Antibody variants against a plant Myb-like domain-containing protein

The starting design is an antibody Fv that sits mainly on helices of its target, a Myb-like domain-containing protein from flowering plants (Mesangiospermae). All structures and outcomes described here come from computation, and none has been measured in the laboratory.

Target: MCTFQQSPKKTSEGSNGRTSMREFSEDEETLIAMMFKLVGKRWHLIAGRIPGRTAEEIEMYWTSKYSS

Starting design: VH: EVQLVQSGAEVKKPGSSVKVSCKASGYTFSVALVSWVRQAPGQGLEWMGEIHVETGITYYAQKFQGRVTITADESTSTAYMELSSLRSEDTAVYYCARNHERPSYGAYYWGQGTLVTVSS VL: NFMLTQPHSVSESPGKTVTISCTRSSGSISSNYVQWYQQRPGSAPTTVIYRNTERPSGVPDRFSGSIDSSSNSASLTISGLKTEDEADYYCQSFDVSSGEYVFGGGTKLTVL

Predicted starting complex, target first:
């Protein structure tokens, strides 16, 4: 499970296990999959196409989805 | 600074192919995303496809699927775009463009363009 | 699949401010970054705005980009217009559904 330590503020208001990342939309998930096929684990390249997402968030998303 | 220098103008007959080169300097080529964009006379910009140099993986615009081939040669820091089965409407200036390394996104640096004229 | 719509032409006097719009036909303008390119006659495009609002090194701060979610549009604003700003301007975004870059149709800026 990719449970990222929440930012200090969001940890204090956290919901059950969901405070580590904002949920990804269907469009974001599609774009991540497309970019991963193109560039692999170059998370900063993937994040460069997704407004409001960091390379760290993309990596954590991928890791949590695919357990590799 | 990053420079993208393209091959010279070409005149082609319908039904033939053209291969345009784009030589890069001033940055690490292996991590590049290189796009190809064309512009017909008096018209706007049209994206053709891109390649990630390190993986060799390409994405092509649907319009060009089956006619365009984009490749890269790391040893010479050169990307190539080949367009086959040329028609008169393929007359255009062809540009290569590459991403900014950080933050990473599509066309940031542009080559000077290569005029390809297809005439019968 | 979406289109980006720009006015065909705009004109304004030196020293004044012009705003060029770029309206996304479907889906949210905020879903993908918008870039802006300047193309002077006879020249290759150059990037003047990337990631909605950021300027490449060497682009003067009189060029600015913005996003308006309510009108589903991006804008390029050029203040203190100079005659050298006379060019074609293109917005560009990414269409997740097709996997393709999408360019606007271009706007010819005339500085009178």
């Amino acid at each position: 499970m990719c449970t990222f330590q929440q930012s200090p503020k969001k940890t204090s208001e956290g919901s059950n296990g969901r405070t580590s990342m904002r949920e990804f939309s269907e469009d974001e998930e599609t774009l991540i999959a497309m970019m991963f096929k193109l560039v692999g684990k170059r998370w900063h390249l993937i994040a460069g196409r997704i407004p409001g997402r960091t390379a760290e968030e993309i990596e954590m998303y991928w890791t949590s989805k695919y357990s590799s | 600074e990053v420079q993208l220098v393209q091959s010279g103008a070409e005149v082609k007959k319908p039904g033939s192919s053209v291969k345009v080169s784009c030589k890069a300097s001033g940055y690490t080529f292996s991590v590049a995303l290189v796009s190809w964009v064309r512009q017909a006379p008096g018209q706007g910009l049209e994206w053709m496809g891109e390649i990630h140099v390190e993986t060799g993986i390409t994405y092509y615009a649907q319009k060009f699927q089956g006619r365009v081939t984009i490749t890269a040669d790391e040893s010479t820091s050169t990307a190539y775009m080949e367009l086959s089965s040329l028609r008169s409407e393929d007359t255009a200036v062809y540009y290569c463009a590459r991403n900014h390394e950080r933050p990473s996104y599509g066309a940031y640096y542009w080559g000077q363009g290569t005029l390809v004229t297809v005439s019968s | 699949n979406f289109m980006l719509t720009q006015p065909h032409s705009v004109s304004e006097s030196p020293g004044k401010t012009v705003t060029i719009s770029c309206t996304r036909s479907s889906g949210s303008i905020s879903s993908n970054y918008v870039q802006w390119y300047q193309q002077r006659p006879g020249s290759a495009p150059t990037t003047v705005i990337y990631r909605n609002t950021e300027r490449p090194s060497g682009v003067p701060d009189r060029f600015s980009g913005s996003i308006d979610s309510s009108s589903n549009s991006a804008s390029l604003t050029i203040s203190g217009l100079k005659t050298e700003d006379e060019a074609d301007y293109y917005c560009q975004s990414f269409d997740v559904s097709s996997g393709e870059y999408v360019f606007g149709g271009g706007t010819k800026l005339t500085v009178l």

Binder residues are marked heavy or light, and all others belong to the target. Numbering runs sequentially along each chain and follows no antibody scheme.

Heavy Leu33 and much of CDR-H2 gather around the target's Leu38 and Val39, with salt bridges to Arg42 and Arg49 nearby. CDR-L3 rests against the target's Thr30, Leu31 and Met34 and also reaches Arg49, while CDR-L1 covers Gly48 through Pro51. Each round alters the running best, which at first is this design.

1. Heavy Glu54 in CDR-H2 forms a salt bridge with target Arg42. Would heavy E54N tighten or loosen the predicted grip on the target? It would loosen it. The variant cannot be placed reliably, so its contacts are unknown. Asparagine is shorter and uncharged, which makes the loss of the charge pair a likely cause.

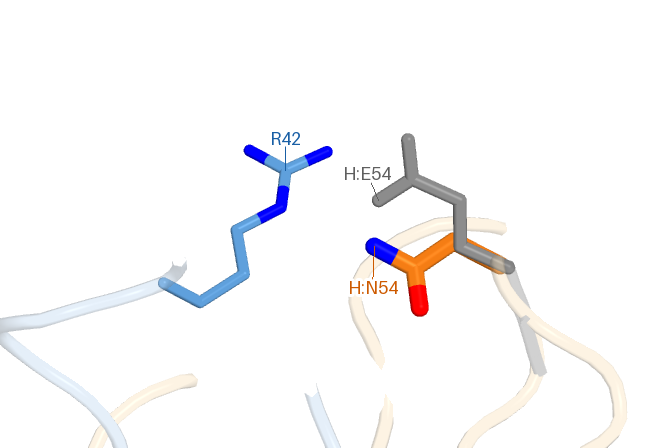
Heavy E54N is overlaid on the earlier pose near target Arg42, with the old side chain gray, the new one orange and target residues blue. Each close-up shows one of several predicted models, with close polar atoms joined by dashes; the discussion ignores those that don't recur across predictions.

2. Heavy Glu50 in CDR-H2 lies against target Leu38 and pairs with the charge of Arg49. Should heavy E50M be considered a gain-of-binding variant? No, it is predicted to lose binding. No dependable pose emerges. Methionine could in principle still meet a leucine, but it offers an arginine no negative charge, so the acid is probably what this position needs.

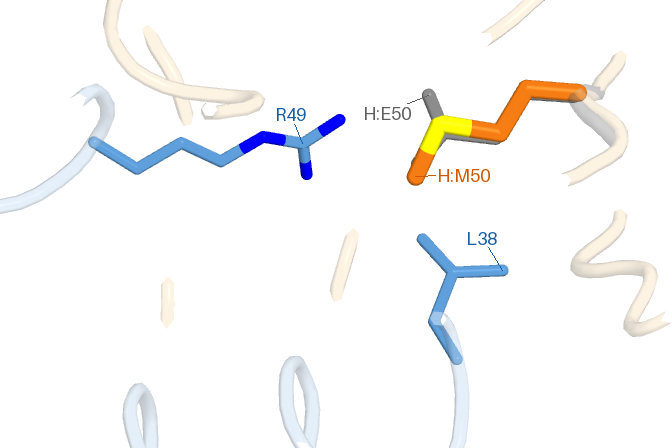
Heavy E50M is laid onto the earlier pose with target Leu38 and Arg49.

3. Heavy Tyr59 in CDR-H2 contacts target Met34 and Leu38 and hydrogen-bonds to the Met34 backbone, while heavy Ser104 in CDR-H3 touches Leu45. Would heavy Y59W + heavy S104R bind better or worse than the running best? Worse, by prediction. The complex is too uncertain to read. Both replacements are bulkier and may crowd the interface, but their effects cannot be separated.

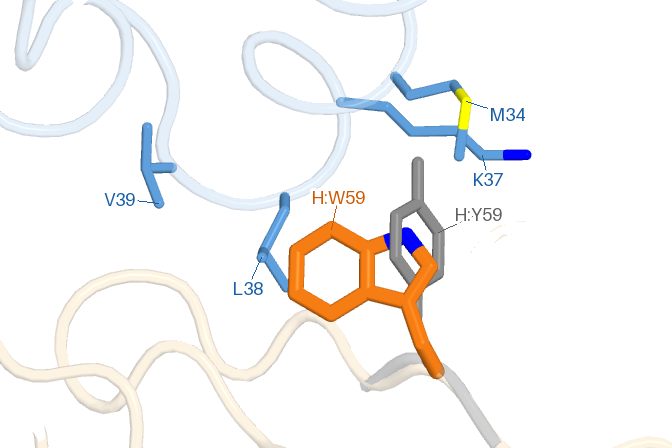
Heavy Y59W is superimposed on the earlier pose beside target Met34, Lys37, Leu38 and Val39.

4. Light Val96 in CDR-L3 rests on target Thr30 and Leu31. Is light V96Y expected to be worse at binding than the running best? Yes, it is worse. Its placement is unresolved, though a plausible reading is that a compact side chain fits against this helix more easily than a large ring.

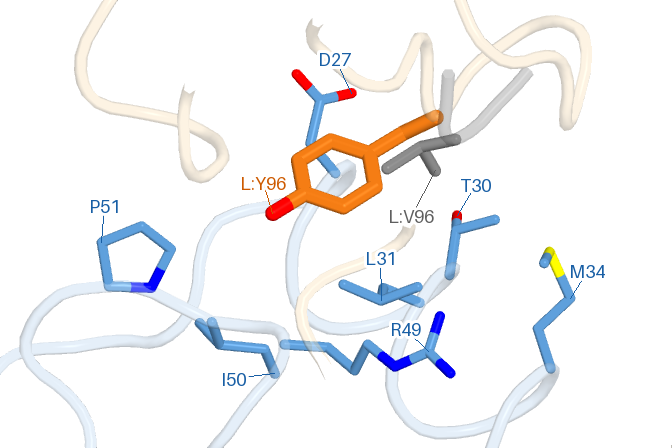
Light V96Y is shown with target residues including Asp27, Thr30, Leu31 and Met34.

5. Heavy Ser104 sits against target Leu45. Would heavy S104F tighten or loosen the modelled grip? Probably neither, and the change is not kept. The pose shifts: the backbone of heavy Phe104 hydrogen-bonds to target Arg49, and heavy Tyr105 meets Leu31 and Arg49. Meanwhile heavy Leu33 leaves target Leu38 and Val39, and heavy His52 leaves Val39. The gains and losses appear to cancel.

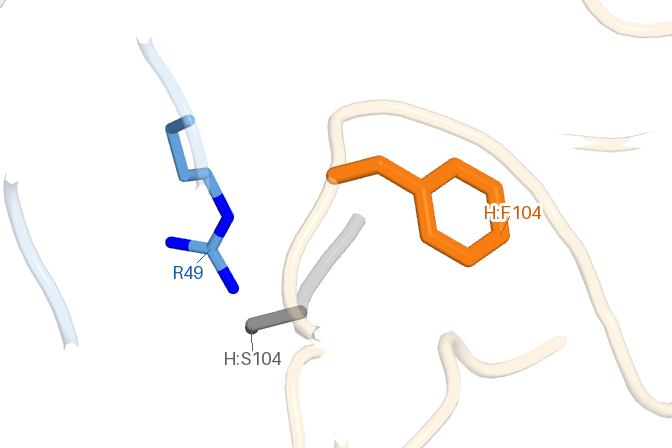
Heavy S104F appears near target Arg49, with the old binder laid onto the new pose.

6. Heavy Glu54 pairs with target Arg42, and light Phe94 in CDR-L3 presses on Leu31 and Met34. Should heavy E54D + light F94L count as a gain-of-binding variant? No, its computed binding falls. There is no trustworthy structure to inspect. Each change keeps the chemical class, acidic or hydrophobic, but reduces reach, so either side chain might fall short of its partners.

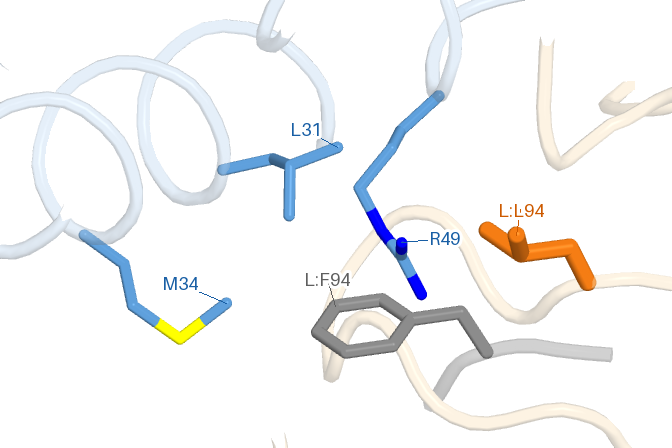
Light F94L, one of the paired changes, is drawn with target Leu31, Met34 and Arg49.

7. Light F94L alone replaces the ring that lies on target Leu31 and Met34. Would it bind better or worse than the running best? The prediction is worse, again without a reliable pose. Leucine probably covers this hydrophobic patch less fully than phenylalanine. Since this change suffices for a loss, round 6 says little about heavy E54D.

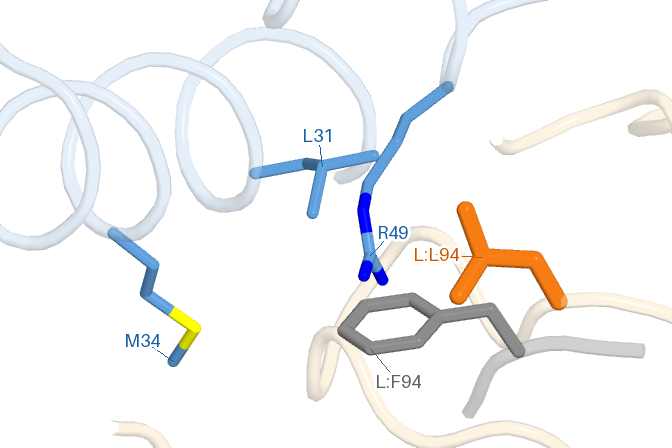
Light F94L on its own is shown beside target Leu31, Met34 and Arg49.

8. Heavy Thr55 in CDR-H2 hydrogen-bonds to the backbone of target Leu38, and light Ser31 in CDR-L1 only grazes Pro51. Is heavy T55I + light S31Y worse at binding than the running best? Yes, it is predicted to be worse. Its contacts cannot be assigned. Isoleucine has no hydroxyl to offer the backbone, and tyrosine adds bulk at the edge of the site, so either could be responsible.

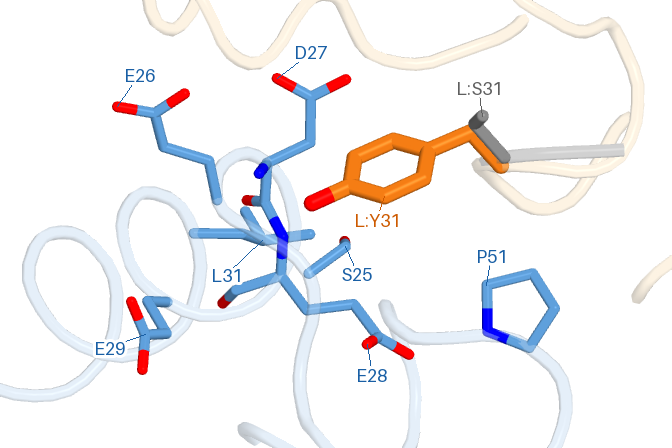
Light S31Y is overlaid on the earlier pose with target Ser25 through Glu29, Leu31 and Pro51.

9. Heavy Val31 in CDR-H1 brushes target Arg42 and Leu45. Would heavy V31T tighten or loosen the predicted grip? Likely neither, so the starting design remains the running best. The variant's pose is uncertain, but threonine has nearly the shape of valine, and such a swap may matter little where contact is so slight.

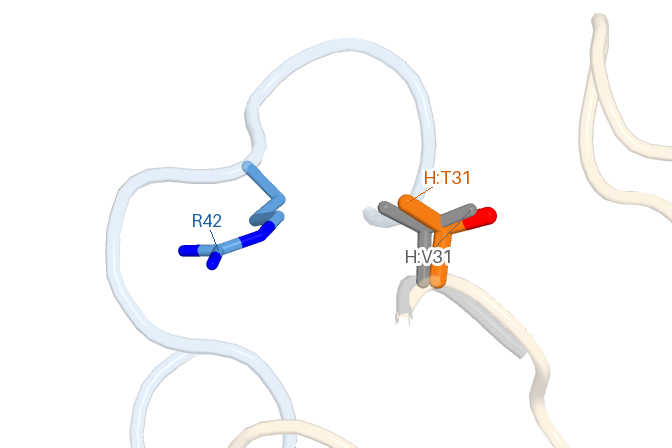
Heavy V31T is shown next to target Arg42.

10. Heavy Tyr59 lies on target Met34 and Leu38 and bonds to the Met34 backbone, whereas heavy Pro103 in CDR-H3 has no steady contact. Should heavy Y59R + heavy P103G be considered a gain-of-binding variant? Yes, the predicted gain is large, and both changes are carried forward. Heavy Arg59 still lies along target Met34 and Leu38, without the hydrogen bond, and heavy Gly103 just reaches His44 and Leu45. Elsewhere, heavy Thr55 now contacts target Val39, the heavy Ser104 backbone bonds to Arg49, and heavy Tyr105 settles on Gly48, while light Y33's ring leaves Arg49. Replacing rigid proline with glycine may let CDR-H3 fit more closely, and arginine's long hydrocarbon stem can stand in for a ring. Neither change is tested alone, so the credit belongs to the pair.

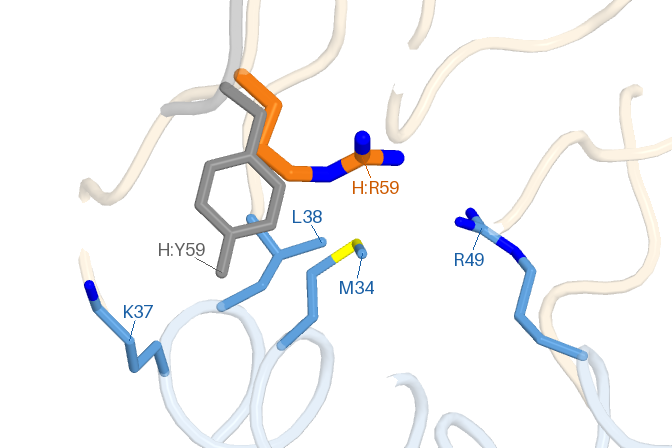
Heavy Y59R is shown with target Met34, Lys37, Leu38 and Arg49.

11. In the running best, light Asn32 in CDR-L1 hydrogen-bonds to the backbone of target Arg49. Would light N32I bind better or worse? Worse, as modelled. Light Ile32 only skims target Leu31, Arg49 and Pro51, and light Phe94 loses a contact with Arg49. Heavy Ile57 gains one with target Lys37, and light Val96 with Asp27. These additions apparently do not repay the exchange of a polar bond for a loosely seated hydrophobic group.

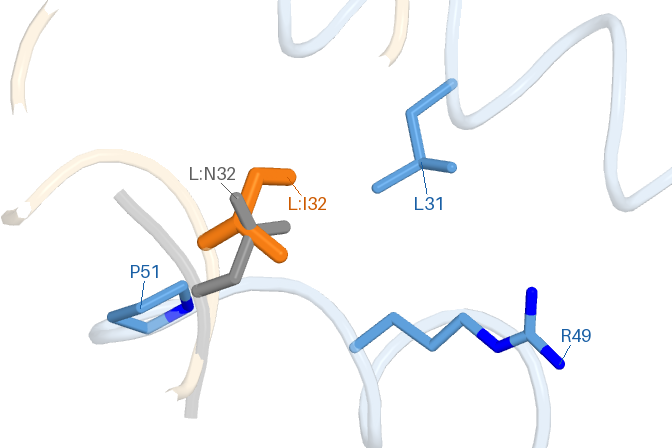
Light N32I is drawn among target Leu31, Arg49 and Pro51.

12. Heavy Ser104 now touches target Leu45, bonds to its backbone, and uses its own backbone to bond to Arg49. Light Tyr101 in CDR-L3 both lies against target Arg49 and hydrogen-bonds to it. Is heavy S104T + light Y101R worse at binding than the running best? Yes, it is predicted to be far worse. No clear pose is found. Placing a positive charge beside target Arg49 is a natural suspect, although threonine's branch could also disturb CDR-H3.

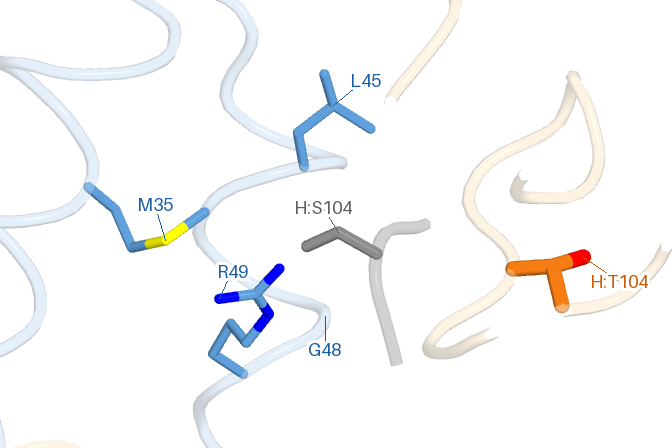
Heavy S104T is laid onto the earlier pose with target Met35, Leu45, Gly48 and Arg49.

13. Heavy Leu33 in CDR-H1 nestles against target Leu38 and Val39. Would heavy L33R tighten or loosen the computed grip? It would loosen it greatly. The new contacts cannot be established, but a long, charged side chain probably suits this hydrophobic patch poorly, especially with target Arg49 nearby.

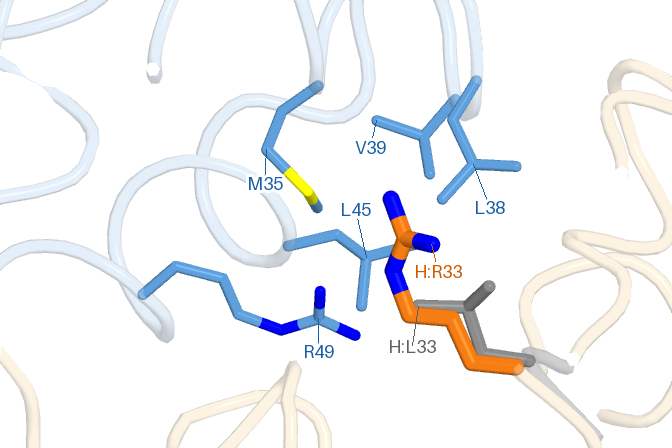
Heavy L33R is superimposed on the earlier pose among target Met35, Leu38, Val39, Leu45 and Arg49.

14. Light Tyr101 meets target Arg49 through both close contact and a hydrogen bond. Should light Y101W count as a gain-of-binding variant? Yes, it is predicted to gain binding, and it becomes the running best. Light Trp101 stays against target Arg49 without the hydrogen bond, and light Asn32 also loses its bond to the Arg49 backbone. The contacts alone do not explain the gain. The broader indole ring may give arginine a better surface for a cation–π interaction.

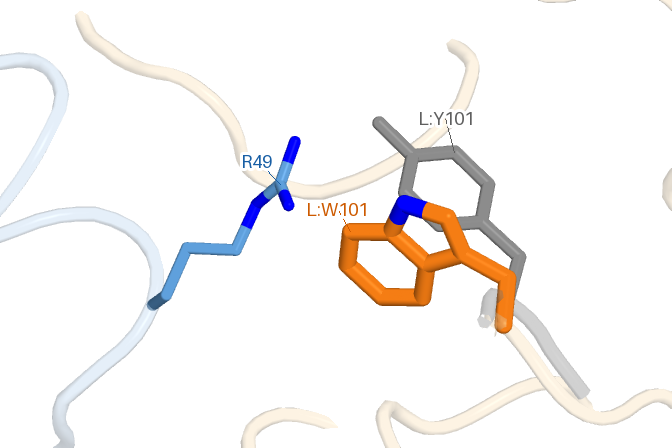
Light Y101W is shown beside target Arg49.

15. Heavy His52 in CDR-H2 contacts target Leu38 and Val39 and hydrogen-bonds to the Leu38 backbone. Would heavy H52S bind better or worse than the running best? Neither: predicted binding is about the same, and histidine stays. Heavy Ser52 gives up target Val39 but keeps both interactions with Leu38. This suggests that a small polar residue can do most of the work here.

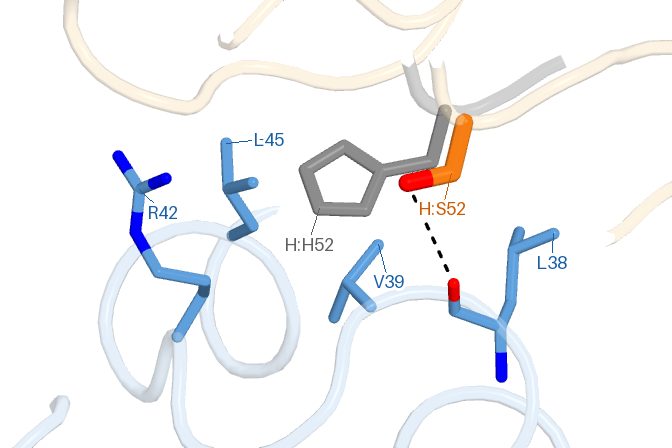
Heavy H52S is drawn with target Leu38, Val39, Arg42 and Leu45.

16. Heavy His52 bonds to the target's Leu38 backbone and touches Leu38 and Val39, while heavy Ile57, also in CDR-H2, leans on Leu38. Is heavy H52V + heavy I57L expected to be worse at binding than the running best? Yes, far worse. Both new residues touch target Leu38, but the backbone bond is gone. Heavy Leu33 and heavy Glu50 also lose target Leu38, and the salt bridge from heavy Glu50 to Arg49 breaks. Since serine is tolerated at heavy position 52, smaller size alone is an unlikely cause. The missing bond or the altered branching may unseat neighbouring residues, and either change could contribute.

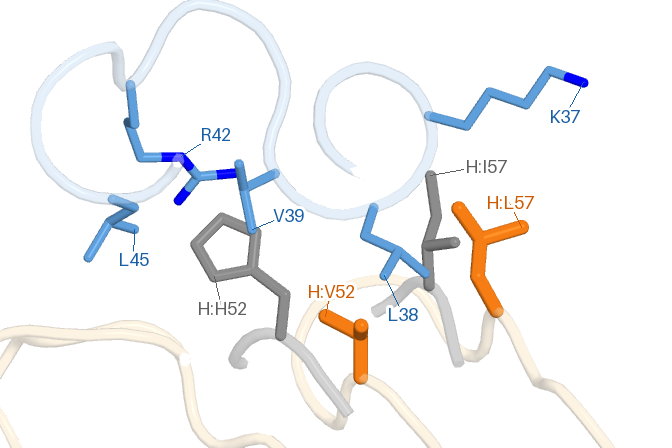
Heavy H52V + heavy I57L is shown with target Lys37, Leu38, Val39, Arg42 and Leu45.

17. Light Tyr33 in CDR-L1 covers target Gly48, Ile50 and Pro51, and light Val96 rests on Thr30 and Leu31. Would light Y33I + light V96K tighten or loosen the predicted grip? It would loosen it greatly. Light Ile33 contacts target Gly48 through Pro51, light Lys96 forms a salt bridge with Asp27, and light Arg51 gains bonds to the backbones of Ala47 and Arg53. These favorable-looking contacts do not account for the result. Losing the aromatic ring, the hydrophobic fit against target Thr30 and Leu31, or both may outweigh them.

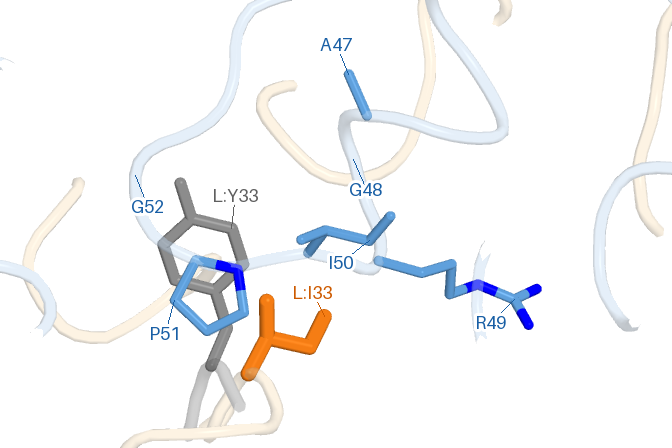
Light Y33I is shown along target Ala47 through Gly52.

The best design overall is the start with heavy Y59R + heavy P103G + light Y101W. It is predicted to bind far better than the start, and its modelled interface is moderately confident.

Final design: VH: EVQLVQSGAEVKKPGSSVKVSCKASGYTFSVALVSWVRQAPGQGLEWMGEIHVETGITRYAQKFQGRVTITADESTSTAYMELSSLRSEDTAVYYCARNHERGSYGAYYWGQGTLVTVSS VL: NFMLTQPHSVSESPGKTVTISCTRSSGSISSNYVQWYQQRPGSAPTTVIYRNTERPSGVPDRFSGSIDSSSNSASLTISGLKTEDEADYYCQSFDVSSGEWVFGGGTKLTVL

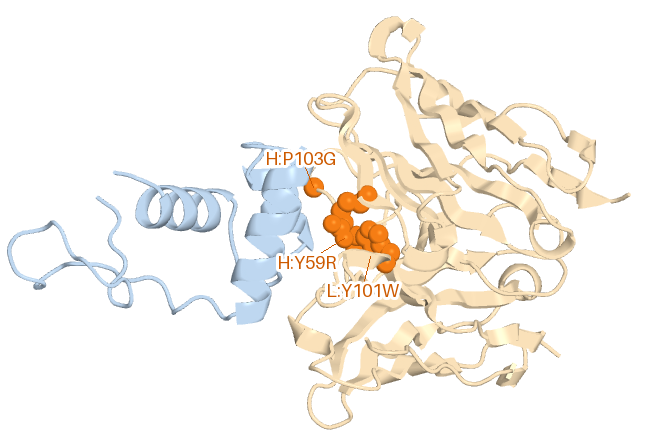
The whole final complex is shown with the target pale blue, the binder pale orange and the side chains that differ from the start as orange spheres.

The predictions favor a binder that surrounds the target's Leu38 and Val39 with hydrophobic side chains, such as heavy Leu33 and heavy Ile57, while polar residues bond to the Leu38 backbone: histidine or serine at heavy 52, and threonine at heavy 55. They favor glutamates at heavy 50 and heavy 54, opposite target Arg49 and Arg42, and a broad aromatic face against Arg49 at light 101, where tryptophan does best of those tried.

Along the target's Thr30, Leu31 and Met34, the preferred residues are an aromatic one at light 94 and a compact hydrophobic one at light 96. Arginine at heavy 59 and glycine at heavy 103 are favored together, and asparagine is preferred to isoleucine at light 32. Heavy 31 tolerates threonine and heavy 104 phenylalanine, at least in the starting design.

The predictions argue against neutralizing either acid, putting a positive charge at heavy 33, shrinking light 94 or placing a large ring at light 96. Less certainly, because the evidence comes from paired changes, they also argue against removing the hydrogen-bonding groups at heavy 52 and heavy 55 or the rings at light 33 and light 101.